Tuning a nanobody against a phage associated protein

Our target is a phage associated protein from Gammaproteobacteria: MANLTIEYGSLFRKEFANFPVKDQDAIVEFVEHIQNFGFTNLEGRNKSSDNVHKNDPHFAQKVKYARENHLWHYHIGILAFDLSKPFGDRTSEYVLHYQRVSDRVKIVDYSAHPPFNLPTASYLR

Our starting nanobody, numbered sequentially along the chain: EVQLVESGGGLVQPGGSLRLSCAASGFAFEFYGMSWVRQAPGKGLEWVSYISDFEGNTNYADSVKGRFTISRDNSKNTLYLQMNSLRAEDTASYYCARISILLGYFDVWGQGTLVTVSS

In silico complex, binder last:
């Protein structure tokens, strides 16, 4: 059993009810998965958000911000997983943003990917 | 394993109060809307009250408005029903139930706790 403490950003909590029902379900599935199994055997790509593409015009700023705030993102399978990629590395149009420090996880934002945009500071509260 | 366990039922006089608890485990409680449903002896199920995910917006059956209060403590994965001004017609087994995110109906039920309102 994974022994994670899971928290939710204040804006995420407010916005969750307005997400489509399928998106809500996919988000809950991820949270329940990591509670039970940690980060093993996830279908979607799960990456530190400091893994910024070298051609990104804001490369240095994004790397710094992501590292300082311990940001990660998970491809949640919405609208669908790209099945041309292997299990564990499947991308999707939407990602769930979270902070990860030791055994603490804070779910902070949900957005389209691409574009590669990090949660603004207000979402981290 | 997904589980809901009710407690707090018992025998109480008319006009009395009880607080029911429902301990949730095995799922991300905070994401789910929850309800209390009751069944009087020999009768069908009657919806009592609802509380939404996170925000905790509430709704009540007319028969209990003003007397019953639903609440949740997401840090303890616990749902509550405060029942005041109890009447004989409140005698029932009380169940907590989880609302399916995808389907919108109750997909997980507790075993119930009996409330008897009698002189």
């Amino acid at each position: 059993m994974a022994n994670l403490t899971i928290e939710y950003g204040s804006l995420f909590r407010k916005e969750f009810a307005n997400f489509p029902v399928k998106d809500q379900d996919a988000i809950v599935e991820f949270v329940e998965h990591i509670q039970n199994f940690g980060f093993t055997n996830l279908e979607g790509r799960n990456k530190s958000s400091d893994n910024v593409h070298k051609n990104d015009p804001h490369f240095a700023q994004k790397v710094k911000y992501a590292r300082e705030n311990h940001l990660w993102h998970y491809h949640i399978g919405i609208l669908a997983f790209d099945l041309s990629k292997p299990f564990g590395d499947r991308t999707s149009e939407y990602v769930l943003h979270y902070q990860r420090v030791s055994d603490r996880v804070k779910i902070v934002d949900y957005s389209a990917h691409p574009p590669f945009n990090l949660p603004t500071a207000s979402y981290l509260r | 394993e997904v589980q809901l366990v009710e407690s707090g039922g018992g025998l109480v006089q008319p006009g009395g109060s009880l607080r029911l608890s429902c301990a949730a485990s095995g799922f991300a409680f905070e994401f789910y809307g929850m309800s209390w449903v009751r069944q009087a002896p020999g009768k069908g199920l009657e919806w009592v009250s609802y509380i939404s995910d996170f925000e905790g917006n509430t709704n009540y059956a007319d028969s209990v408005k003003g007397r019953f209060t639903i609440s949740r403590d997401n840090s303890k994965n616990t749902l509550y029903l405060q029942m005041n001004s109890l009447r004989a017609e409140d005698t029932a087994s009380y169940y907590c139930a989880r609302i399916s995110i995808l389907l919108g109906y109750f997909d997980v039920w507790g075993q119930g706790t009996l409330v008897t309102v009698s002189s």

Nothing here has been made or tested, so every structure and binding effect is a prediction.

We begin with F31G, in the binder's CDR1. The phenylalanine rests against the target's Y8, F16, I27, V28 and V31. Once glycine is introduced, the predicted interaction weakens. No reliable pose emerges, probably because removing the side chain leaves a hydrophobic patch uncovered. The starting design remains our baseline.

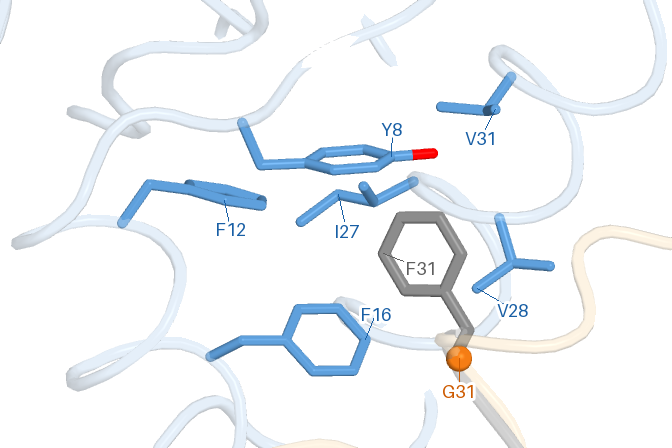
F31G on the baseline pose, with the old side chain gray, the new residue orange, and target residues including Y8, F16 and V28 blue. In every panel, a dashed line is a polar contact in that particular model; some don't hold up in repeat predictions, and the text doesn't count them.

Round two tries F31N at the same patch. In this variant, the modelled bond with the target is weaker than in the baseline. The pose is again uncertain; a polar amide presumably finds few partners among those greasy side chains. We discard it.

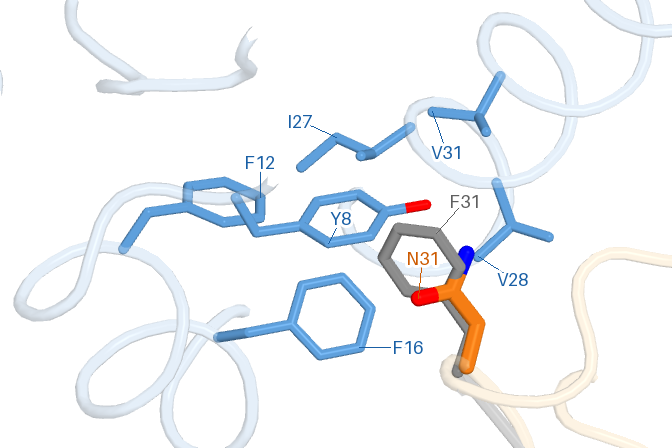
F31N on the baseline pose, near target Y8, F16 and V31.

Round three pairs F31Y with I101Y in CDR3, where isoleucine lies against target D25 and V28. The pair is a predicted loss for binding. Either tyrosine might crowd the interface, but without a trustworthy structure we cannot say which. Neither stays.

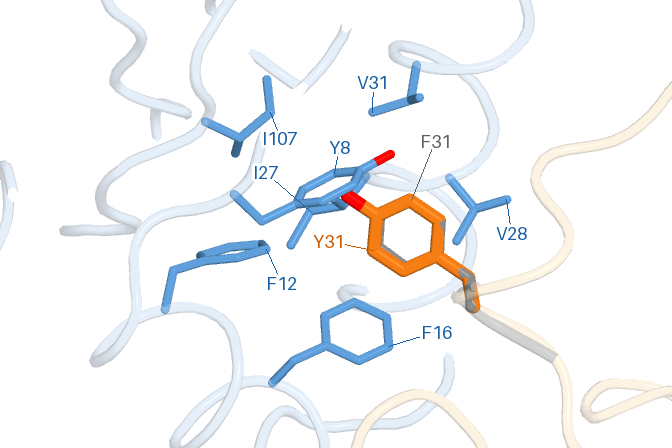
F31Y on the baseline pose, near target Y8, F16 and I27.

Next comes D53I in CDR2, where the aspartate only grazes target F16. With isoleucine, the binder is predicted to grip worse, so we keep aspartate. Its placement is unresolved, and simply making this position hydrophobic appears insufficient.

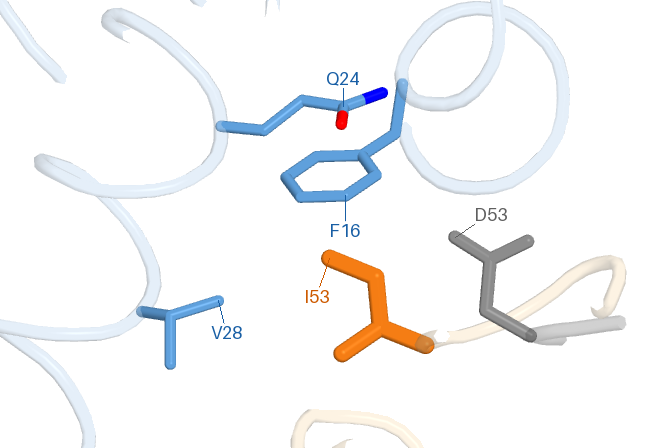
D53I beside target F16, Q24 and V28.

Round five combines D53T, at that glancing contact, with F54Y, whose original ring lies against target Y8, R13 and F16. Once both are introduced, the computed interaction weakens. We get no dependable pose, cannot separate their effects, and drop both.

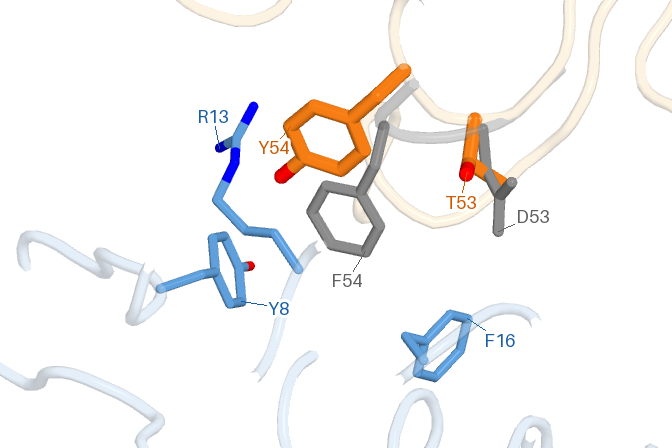
F54Y and D53T on the baseline pose, near target Y8, R13 and F16.

Now L102F, in CDR3. The leucine leans on target K22 and D25. In the L102F variant, the predicted bond is weaker than in the baseline. The docking is uncertain, but a rigid ring may fit poorly beside these charged helix residues. Leucine stays.

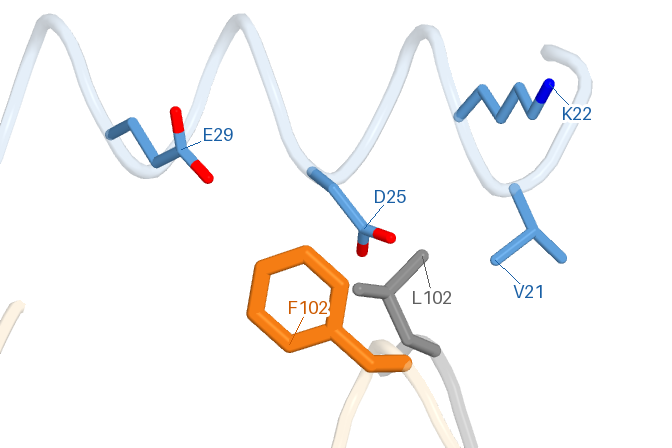
L102F beside target V21, K22 and D25.

Round seven takes F31N with F54L, replacing two rings that both touch target Y8 and F16. This is a modelled loss for binding, with no settled pose, and we move on without it. F31N already does worse alone, so we learn little about leucine at 54.

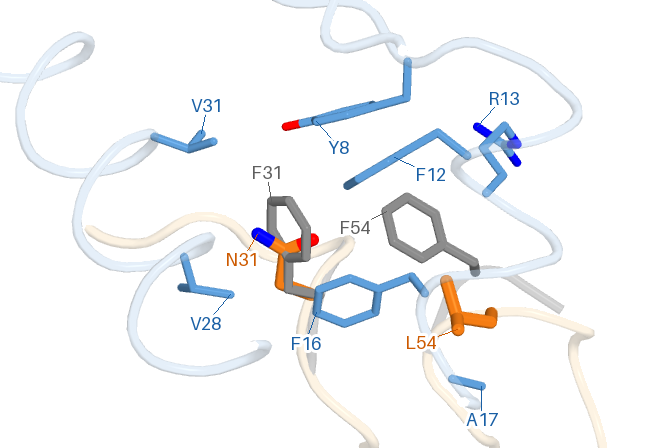
F31N and F54L on the baseline pose, near target Y8, R13 and F16.

Round eight joins A28K to F54Y. The binder's A28 touches target E32 and hydrogen-bonds to it through the backbone, while F54 meets target Y8, R13 and F16. With these changes, the predicted grip is worse, and the baseline holds. You might expect lysine to pair with the glutamate, but no credible structure is available to show that, or to assign blame.

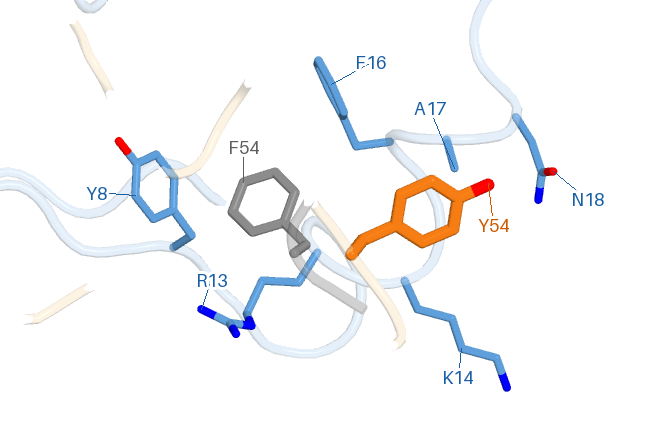
F54Y on the baseline pose, near target Y8, R13 and F16.

Then we have F54M alone, at that same contact. Once methionine is introduced, the modelled interaction weakens and the pose becomes doubtful. A flexible chain probably cannot replace a flat ring against the target's aromatics and arginine. We keep phenylalanine.

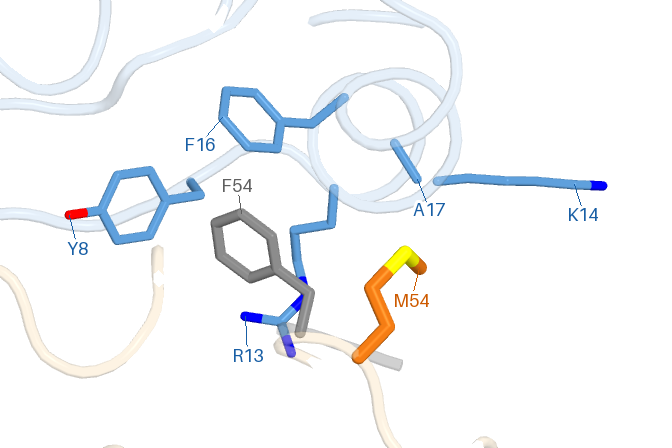
F54M on the baseline pose, near target Y8, R13 and F16.

Round ten is I101T, at the contact with target D25 and V28. The variant's computed bond is weaker than the baseline's, so it is set aside. Its contacts cannot be trusted, but the smaller, more polar threonine plausibly covers the target's valine less well.

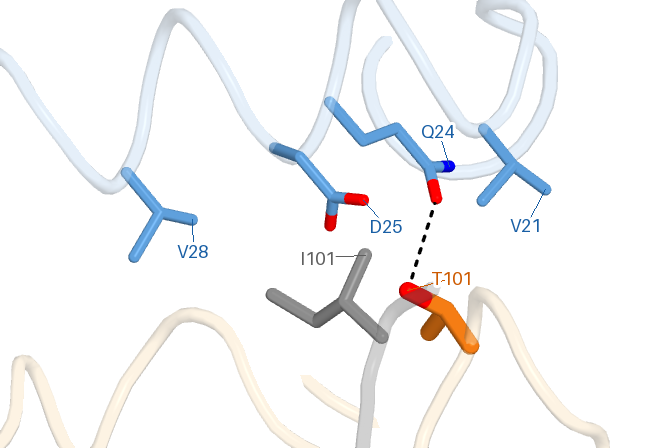
I101T beside target Q24, D25 and V28.

Round eleven brings A28N, replacing the alanine next to target E32. It is a predicted loss for binding, and alanine stays. There is no clear pose to explain why; perhaps this close backbone approach leaves little room for a larger side chain.

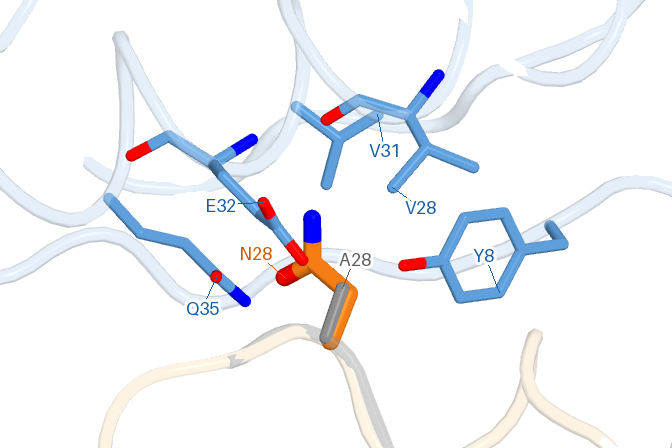
A28N on the baseline pose, near target V31, E32 and Q35.

Now F31Y by itself, in the patch around target Y8, F16 and V28. With tyrosine, the binder is expected to grip worse, and we pass it over. The pose is unreliable, though the only addition is a hydroxyl, suggesting that this site tolerates extra length or polarity poorly.

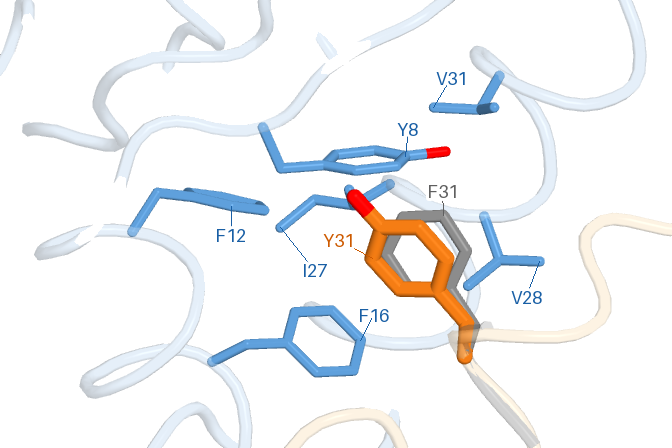
F31Y on the baseline pose, near target Y8, F16 and V28.

Round thirteen combines F27G and F31L. The binder's F27 just brushes target E32, while F31 occupies the hydrophobic patch. Once both are introduced, the predicted interaction weakens, with no convincing placement. Either change could be responsible, and the baseline stands.

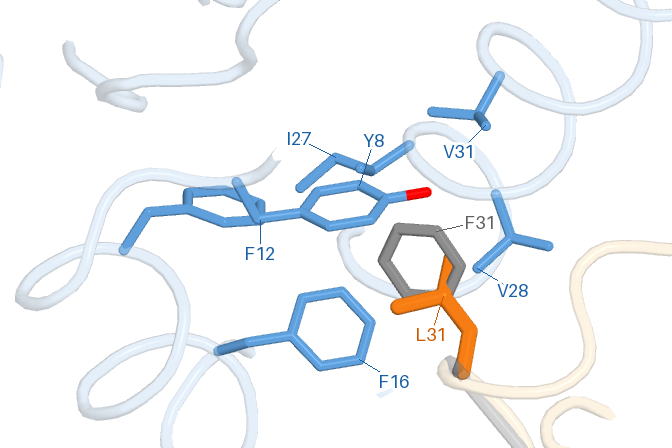
F31L on the baseline pose, near target Y8, F16 and V31.

Round fourteen is D53Y, back at the faint contact with target F16. In this variant, the modelled bond is stronger than in the baseline. The tyrosine settles against target F16 and A17; its broad ring probably reaches helix surface that aspartate and isoleucine cannot. Elsewhere, binder E30 loses a salt bridge to target R13 but gains a hydrogen bond to target Y8, and binder L102 picks up target V21. This becomes our baseline.

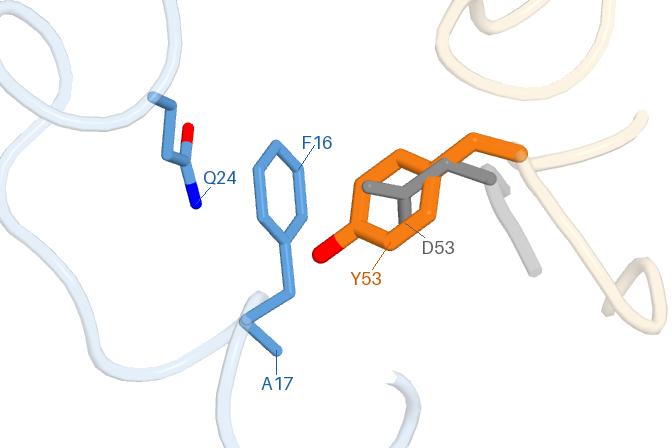
D53Y beside target F16, A17 and Q24.

From there we try F31H with Y53M. F31 now touches target Y8, F16, V28 and V31, and Y53 covers target F16 and A17. The pair is a large predicted loss for binding, and is dropped. No firm pose remains. Putting a polar ring in the patch and removing the tyrosine could both contribute.

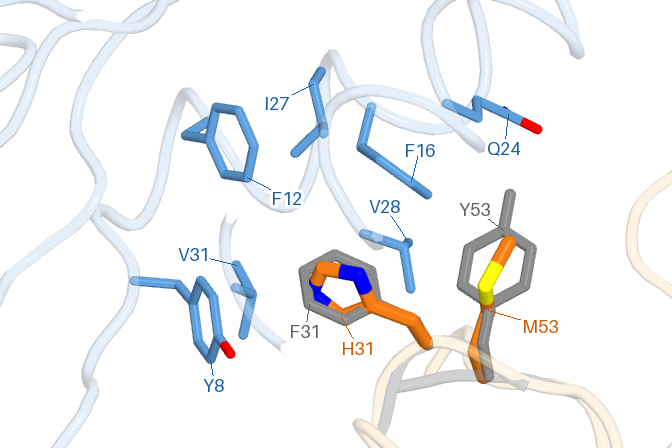
F31H and Y53M on the baseline pose, near target Y8, F16 and V28.

Round sixteen is F31L alone, replacing the ring in that same patch. With leucine, the binder is predicted to grip better, and we carry it forward. It keeps target Y8, V28 and V31 while letting go of target F16, which binder Y53 and F54 already cover. The site seems to want hydrophobic bulk without needing a ring. The earlier loss with F27G may therefore reflect that glycine, or the absence of Y53.

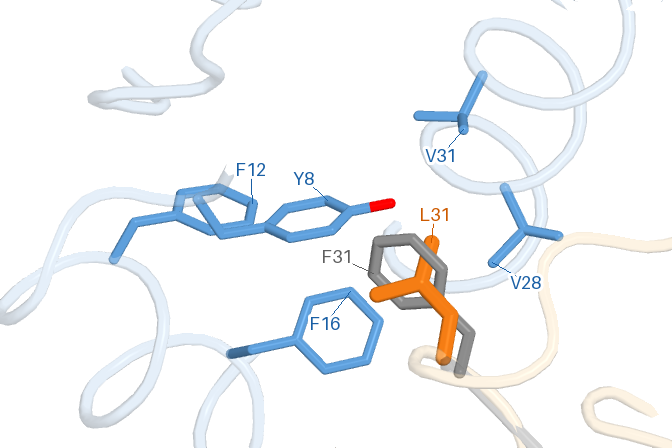
F31L beside target Y8, V28 and V31.

Round seventeen pairs Y53D with I101E. The tyrosine sits on target F16 and A17, and the isoleucine on target Q24, D25 and V28. Once both acids are introduced, the computed interaction weakens sharply, leaving no dependable pose. Aspartate undoes an earlier gain, and glutamate may be repelled by target D25, though we cannot divide the cost. We keep neither.

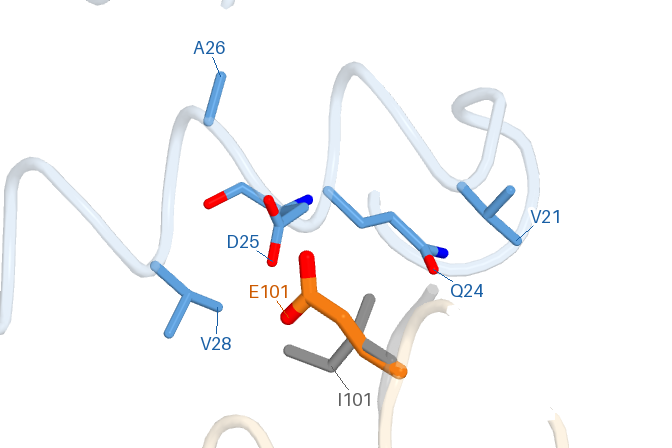
I101E on the baseline pose, near target Q24, D25 and V28.

Round eighteen combines G26M and F27L in CDR1. G26 has no lasting contact with the target, and F27 only skims target E32. In this variant, the predicted bond is far stronger than in the baseline, so both are kept. L27 nestles against target M1, E32, Q35 and N36, while M26 still makes no persistent contact. Binder A28 leaves target E32, touches target V31, and moves its backbone hydrogen bond to target Q35. The loop apparently reseats along the helix. Leucine makes the visible contacts, but methionine may shape the loop, so the credit belongs to the pair.

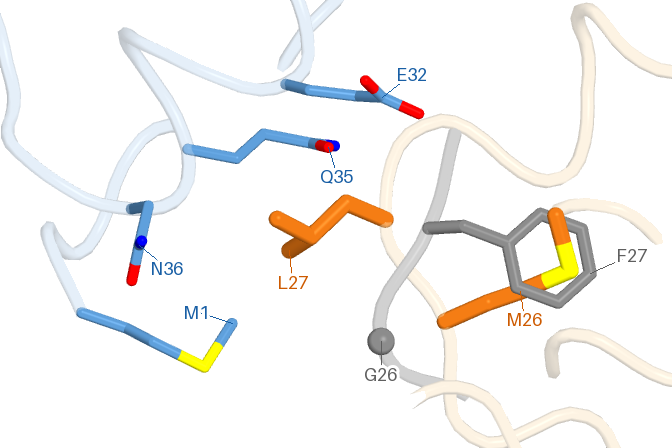
F27L and G26M, with target M1, E32, Q35 and N36.

Our best design carries G26M, F27L, F31L and D53Y, and is predicted to bind far better than the start, with a confidently modelled interface: EVQLVESGGGLVQPGGSLRLSCAASMLAFELYGMSWVRQAPGKGLEWVSYISYFEGNTNYADSVKGRFTISRDNSKNTLYLQMNSLRAEDTASYYCARISILLGYFDVWGQGTLVTVSS

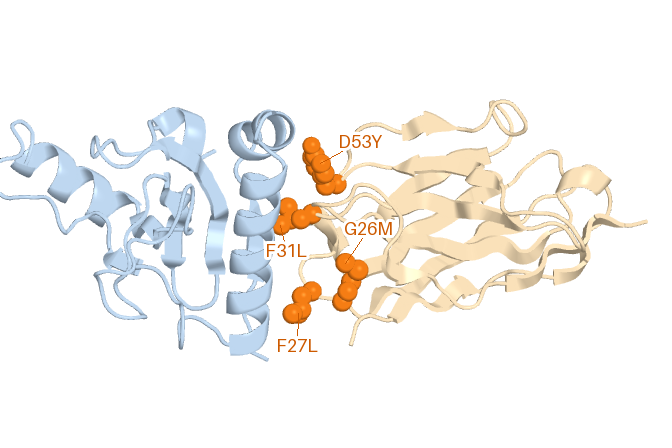
The whole final complex, with the target pale blue, the binder pale orange, and side chains that differ from the start as orange spheres.

So what does this target want? The predictions favor hydrophobic side chains of well-matched shape. In CDR1, that means leucine at 31 against target Y8, V28 and V31, and leucine at 27, accompanied by M26, near target Q35. A small A28 offers its backbone to that glutamine. In CDR2, they favor aromatic Y53 and F54 around target F16, and in CDR3, aliphatic I101 and L102 beside target D25. Polar contacts complete the model: binder E30 and Y32 hydrogen-bond to target Y8 and E32 respectively, and binder E55 forms a salt bridge with target R13, though none of these positions is varied here.

The same predictions discourage glycine or polar groups at 31, asparagine at 28, isoleucine or aspartate at 53, methionine at 54, threonine at 101 and phenylalanine at 102. They also suggest looking closely at residues that only graze the target, since the largest predicted gain comes from reworking one such spot together with its neighbor.